Interviewer: A phenylalanine on a helix of the target, a DUF7674 domain-containing protein from Nocardioides, meets both the framework and CDR3 of this nanobody.

The target sequence is: MSDEYQAFIDAVLEAAPEVGDALRAQGEDTAPDLEIPVLWLGLVGRAVATCLPRMSPDVASRVFGTVEHHLAHGSESMSTAVATGFLESVAGAVSADRLAPDLLAGVLGPESRAYIDAWDQFTLGRSSLEGS

The starting nanobody is: QVQLQESGGGLVQAGDSLRLSCTTSGSTSNIAIAGWFRQAPGEEREFGASISILGFTRYADSVKGRFTISRDNAKNTVYLQMNSLKAEDTAVYYCAALTLLHGGRLGFDAYWGQGTQVTVSS

Here is the predicted structure of the unmutated complex.
Amino acid sequence: MSDEYQAFIDAVLEAAPEVGDALRAQGEDTAPDLEIPVLWLGLVGRAVATCLPRMSPDVASRVFGTVEHHLAHGSESMSTAVATGFLESVAGAVSADRLAPDLLAGVLGPESRAYIDAWDQFTLGRSSLEGS
Amino acid sequence: QVQLQESGGGLVQAGDSLRLSCTTSGSTSNIAIAGWFRQAPGEEREFGASISILGFTRYADSVKGRFTISRDNAKNTVYLQMNSLKAEDTAVYYCAALTLLHGGRLGFDAYWGQGTQVTVSS
């Protein structure tokens, strides 16, 4: 269990060390020793959303490629935490006008896009990322 | 299975506040998103507000700044605080819940309450 979460955060921090700084600025630990993995991945998602406007395209691609990989290929526990924690957090930043829709749309992998589109359909009745 | 029951609707004057409650029962630990929708006579049901399991909120533009959704997990209850009510807010308000299917993806069963009438006069 903790091995998957540690592999995830290690990959994210290797690609984007600034996410670690953002987590600490939120008052959070970068270690995945949380009792509630969904909560921790939600906090990571918030930190990524804060950093994303200033990430280079290559860095963003690596971060969101890691997200996509664990969503599509992780254990049931891991894919659930990515979806309901991480992806709902970044989609929430778009809904709160803290993150531009086009910026998020440009970095999401196909499974990540599909999850957000399903949530958007349930709530808005349309894509929040436009044209998806 | 998830059961939802709304309460708190009624008749109020424009400018008043009203708080709706939605009590959830059954398999409530599986609820990923809960929300409030509304339907005015002769119109399609429209989204009002939602709250995720982590407390992240989303609002329709028509209610943003006036409505607040919140959740009390100890009581299995979702609230909609409606302030500065307008005649245009007159509708049947439905609580909704979306439960996750296997594998964490939002392939889902959506559950709806019976609705509660809110009428805002003049």

What surrounds that phenylalanine?

Designer: It is target F122, numbering each chain sequentially rather than by an antibody scheme, and binder F37 and L98 rest against it. Nearby, binder I33 meets target W119, and binder R58 forms a salt bridge with target D120. CDR2 also covers the surface around target E88, while CDR3 reaches target E76 and T80. Every structure and binding effect here comes from computation, not measurement.

Interviewer: How does the design with L98->Y and R105->N, both in CDR3, compare with the start?

Designer: It scores below the start, which remains the parent, meaning the best design so far. In the parent, L98 lies against target F122 and R105 hydrogen-bonds to the backbone of target L71. The variant cannot be placed reliably, so its contacts are unknown, and neither mutation can be blamed alone.

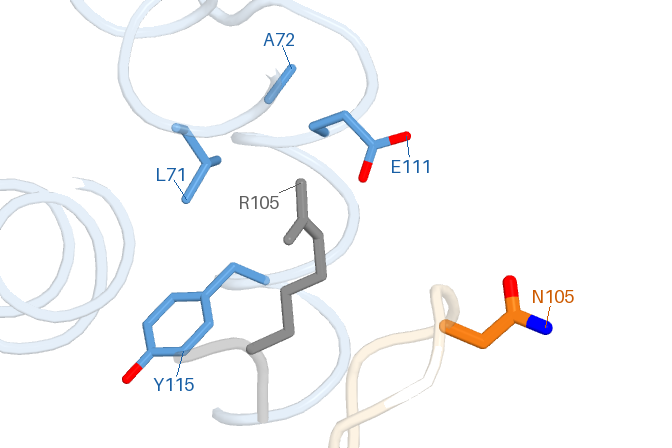
R105->N near target L71, A72, E111 and Y115, with the variant laid onto the parent's pose, the old side chain gray, the new one orange and target residues blue. Only one of the repeated predictions is pictured each time, with dashes for its possible hydrogen bonds; a bond that most other predictions lack is treated as absent in the text.

Interviewer: What about F56->L in CDR2?

Designer: It scores about level with the parent and is not kept. The phenylalanine covers target E88 and S89, while the smaller leucine reaches only E88. An aromatic ring seems unnecessary here.

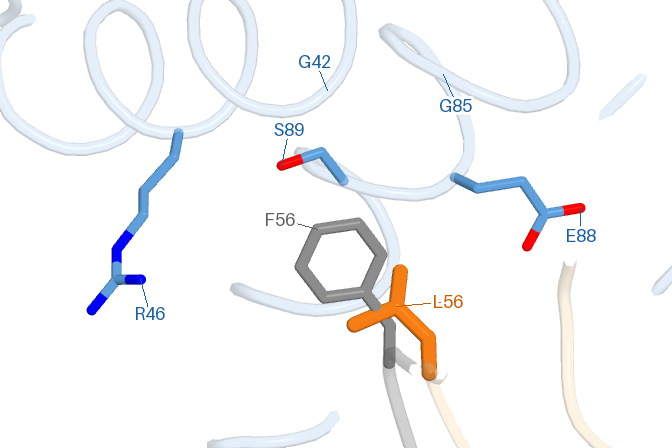
F56->L beside target G85, E88 and S89.

Interviewer: And L100->I in CDR3?

Designer: Predicted binding is essentially unchanged, so the parent stays. Leucine contacts target T80 and T84, whereas isoleucine, branching closer to the backbone, contacts T80 and Y115. That looks like an even exchange of packing.

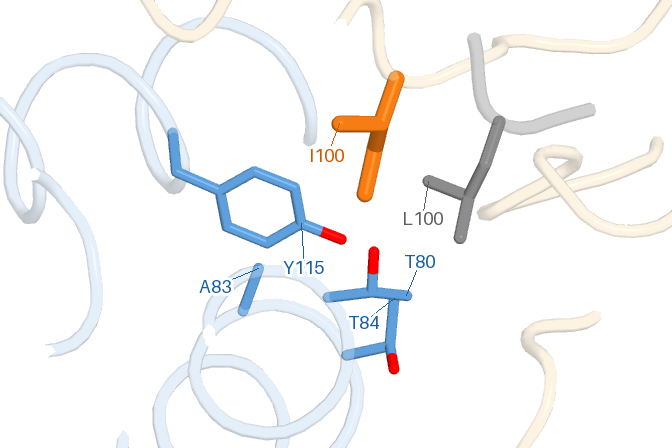
L100->I among target T80, A83, T84 and Y115.

Interviewer: What does R105->T do?

Designer: The calculation has no real preference, and arginine stays. Its hydrogen bond to the target L71 backbone gives way to a glancing contact between threonine and target E111, while binder H102 moves its hydrogen bond from target E76 to T80. The bond to L71 appears dispensable.

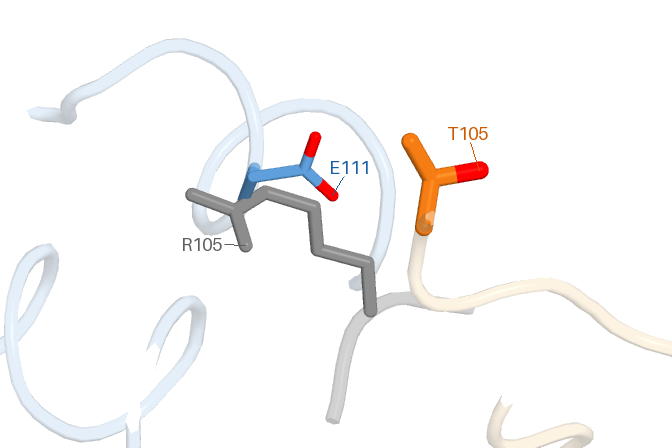
R105->T near target E111, with the parent laid onto the new pose.

Interviewer: How about H102->R, in the same loop?

Designer: This design ties with the parent and is set aside. Histidine hydrogen-bonds to target E76, which arginine only grazes. Opposite charges might suggest a salt bridge, but none forms in the model.

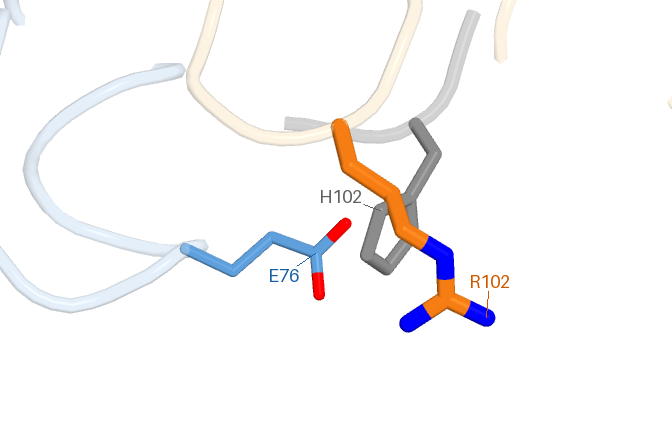
H102->R beside target E76.

Interviewer: What happens with F56->P in CDR2 and G103->Y in CDR3?

Designer: That is a large predicted loss, and both are dropped. In the parent, F56 rests on target E88 and S89, and G103 skims target E76, S79 and T80. The variant has no trustworthy pose. Proline restricts the backbone and tyrosine needs far more room than glycine, so either could disturb its loop.

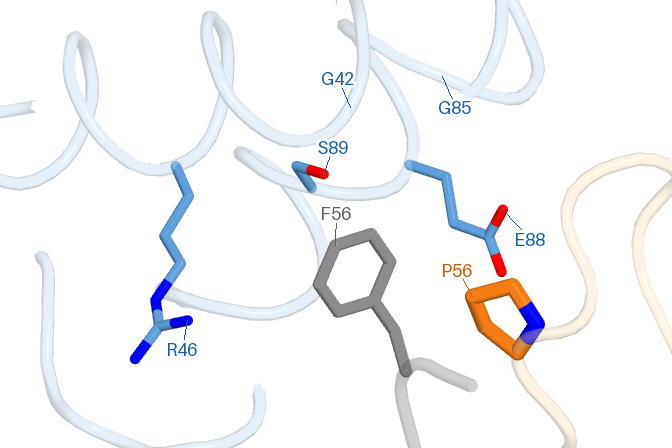
F56->P with target G85, E88 and S89.

Interviewer: And A110->T, toward the end of CDR3?

Designer: It is predicted to strengthen binding, and this design becomes the parent. Alanine hardly reaches target F122, whereas the larger threonine sits against it. The pose also shifts, so binder S52 hydrogen-bonds to target E88 and binder L98 meets target A118, while binder H102 trades its bond to target E76 for packing. Fuller enclosure of F122 is a plausible cause, though the shift may contribute.

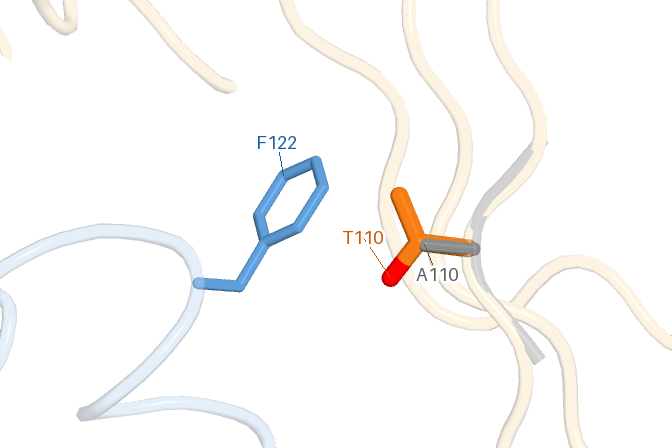
A110->T beside target F122, with the earlier parent laid onto the new pose.

Interviewer: How does L100->I fare on this parent?

Designer: It scores about the same, so leucine remains. Both side chains now contact target T80 and Y115. Elsewhere, binder L98 gains contact with target W119, while the salt bridges from binder R58 and R105 to target D120 and E111 disappear. Those changes may offset each other.

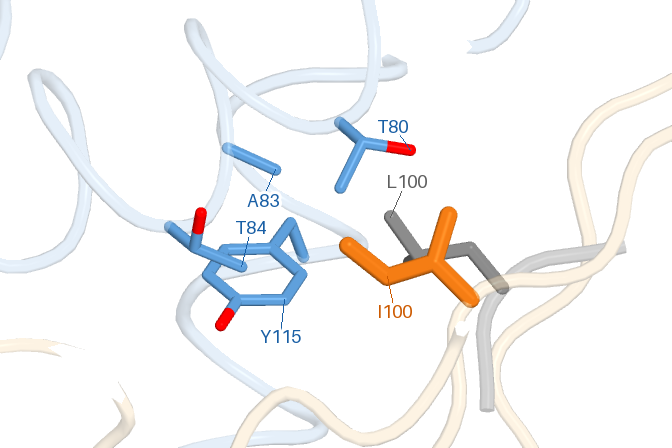
L100->I with target T80, A83, T84 and Y115.

Interviewer: What about L98->Y together with L100->S?

Designer: The pair is disfavored by the calculation and discarded. In a shifted pose, tyrosine keeps target F122 but exchanges A118 for W119. Serine stays against target Y115 and hydrogen-bonds to T84, but gives up leucine's packing against T80. Binder S52 also loses its bond to target E88. L98->Y has now appeared in two disfavored designs, though never alone, so its role is uncertain.

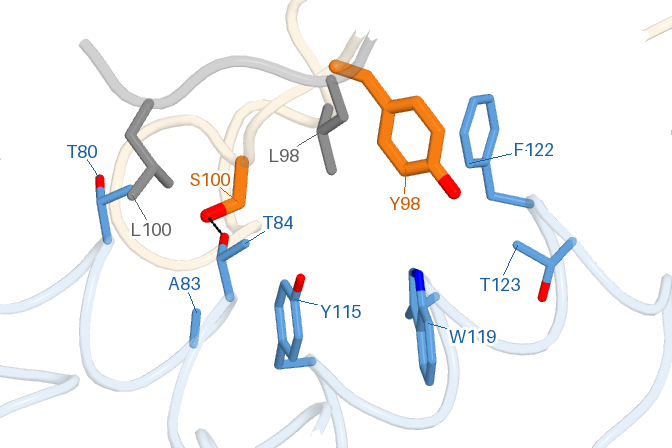
L98->Y and L100->S near target T84, Y115, W119 and F122, with the parent laid onto the new pose.

Interviewer: What comes of F108->D in CDR3?

Designer: There is no clear predicted change, and the parent stands. Phenylalanine lies across target A114, Y115 and A118, while aspartate makes no lasting contact. Binder L106, however, settles against target Y115, A118 and W119, so a neighboring hydrophobic residue may be compensating for the missing ring.

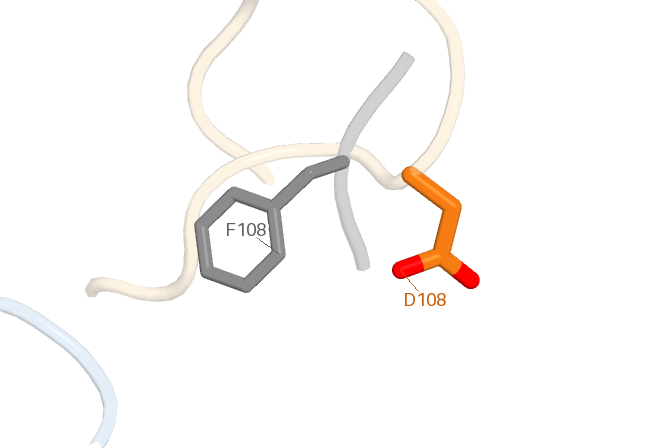
F108->D, with the parent laid onto the new pose and no target residue close enough to draw.

Interviewer: And S52->G combined with F56->L, both in CDR2?

Designer: This design scores above the parent, and both mutations are carried forward. Serine's hydrogen bond to target E88 goes, but the backbones of binder I53, L54 and L56 now bond to that glutamate. Leucine keeps phenylalanine's packing against target E88 and adds G92 and W119. Glycine may let the loop close around the carboxylate, a natural partner for backbone amides. F56->L alone was neutral on an earlier parent, but S52->G is never isolated, so the credit belongs to the pair.

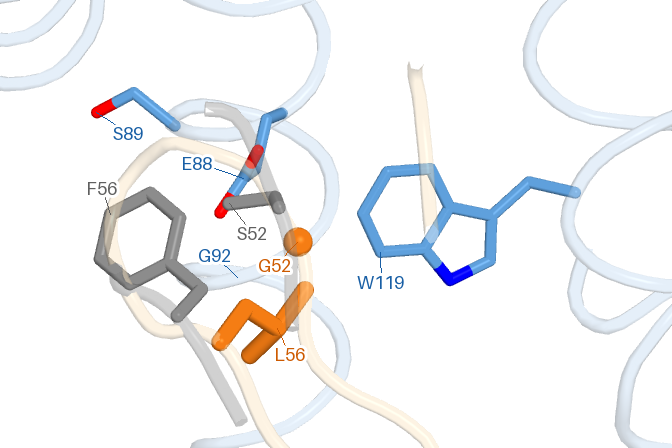
S52->G and F56->L around target E88, S89, G92 and W119.

Interviewer: With those in place, what does L100->I do?

Designer: Here it is predicted to weaken binding, so leucine is retained. Either residue still meets target T80 and Y115, which does not explain the difference. Nearby, binder H102 loses its packing against target E76 and S79 and its hydrogen bond to T80. Since this mutation was neutral twice before, its cost probably depends on how the surrounding loop sits.

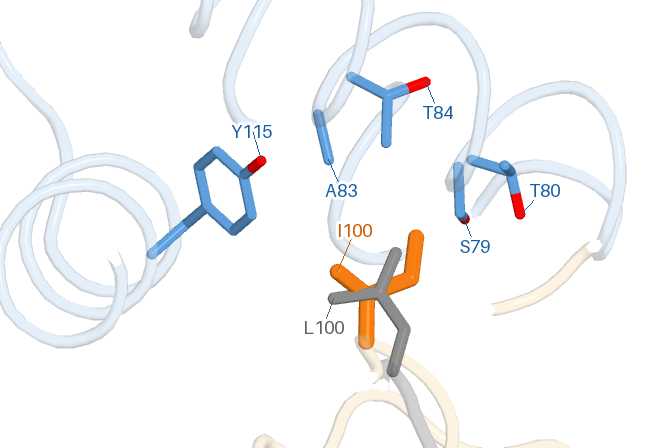
L100->I near target S79, T80, T84 and Y115.

Interviewer: How about H102->R with R105->S?

Designer: Together they give a predicted loss, and neither is kept. Arginine preserves histidine's packing against target E76 and S79, but hydrogen-bonds to S79 instead of T80. At binder position 105, old and new residues alike only brush target E111. The bond to T80 may matter in this parent, but the two mutations cannot be separated.

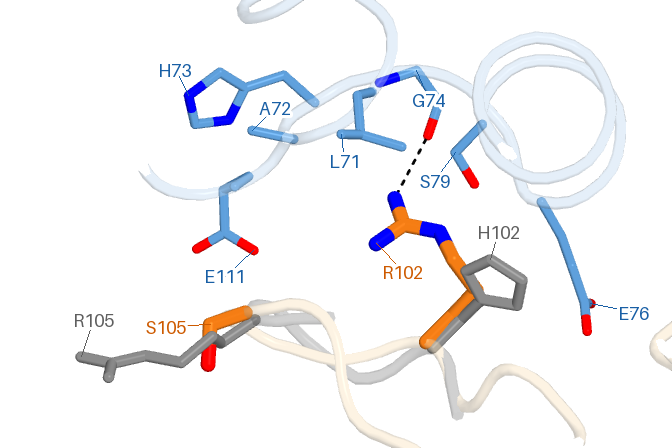
H102->R and R105->S near target L71, E76, S79 and E111.

Interviewer: What about D109->R in CDR3?

Designer: It is favored by the calculation and joins the parent. Neither aspartate nor arginine holds a consistent contact with the target, so contacts do not explain this. The target is acidic overall, and replacing a negative charge with a positive one might help at a distance, but that is conjecture.

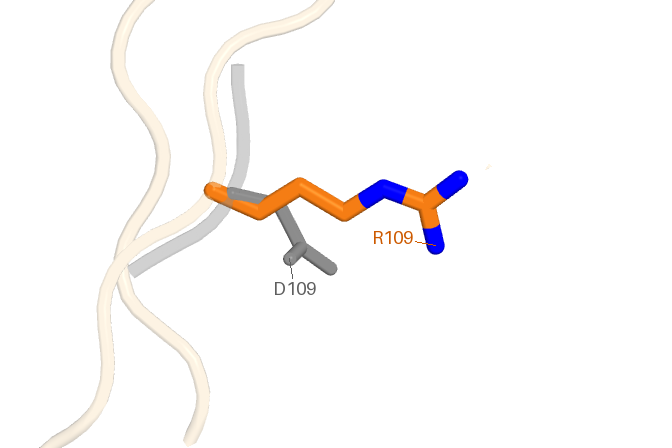
D109->R, with no target residue near enough to be shown.

Interviewer: And G35->L in CDR1 with G52->Y in CDR2?

Designer: That design scores far below the parent and is rejected. Binder G35 sits just within reach of target F122, as binder G52 does of target E88. No dependable pose emerges for the variant. Bulky side chains may crowd the space those target residues occupy, though either mutation could be responsible.

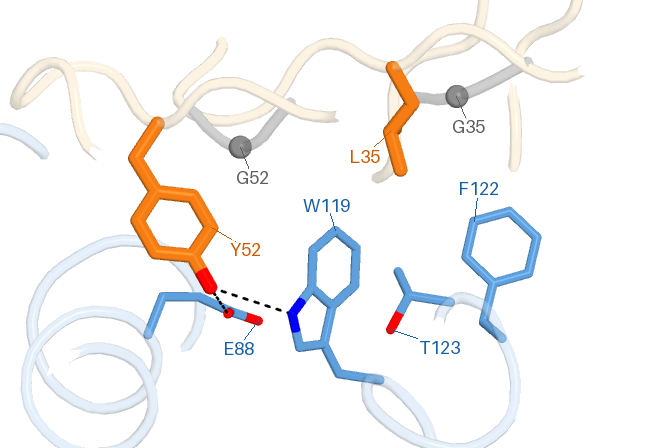
G35->L and G52->Y with target E88, W119, F122 and T123.

Interviewer: Which design comes out best overall?

Designer: The one carrying S52->G, F56->L, D109->R and A110->T. It scores far above the start, and its interface is predicted with confidence.

Its sequence is: QVQLQESGGGLVQAGDSLRLSCTTSGSTSNIAIAGWFRQAPGEEREFGASIGILGLTRYADSVKGRFTISRDNAKNTVYLQMNSLKAEDTAVYYCAALTLLHGGRLGFRTYWGQGTQVTVSS

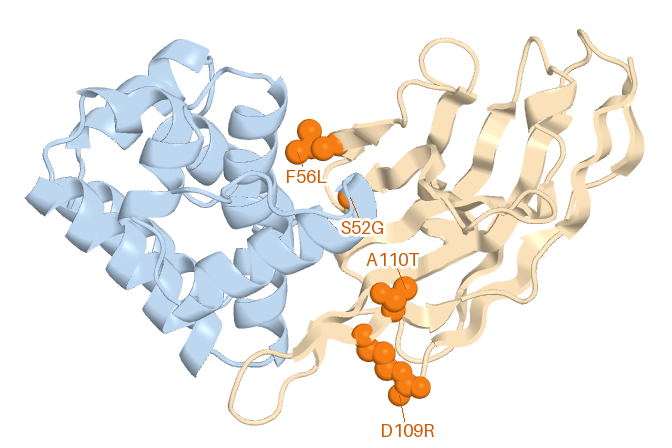
The final complex, with the target pale blue, the binder pale orange and the side chains that differ from the start as orange spheres.

Interviewer: So what does this target want from a binder?

Designer: The predictions favor a snug, largely hydrophobic pocket for target F122, built from binder I33, F37, A96, L98 and T110, with threonine preferred to alanine at 110. Beside target E88, they favor binder glycine at 52 paired with leucine at 56. Binder I53 and L54 cover target V38, and binder R58 supplies a salt bridge to target D120 and hydrogen bonds to S95 and T123, although no mutation tests these positions.

In CDR3, the final model favors leucine at 100 against target T80 and Y115, keeps histidine at 102 bonded to target T80, and prefers arginine to aspartate at 109. Binder positions 105 and 108 each tolerate a very different residue in earlier parents. The combinations to avoid, by these predictions, put bulk in place of the binder's glycines at 35, 52 or 103, proline at 56, tyrosine at 98 or serine at 100, with the caution that each of those mutations is seen only as half of a pair.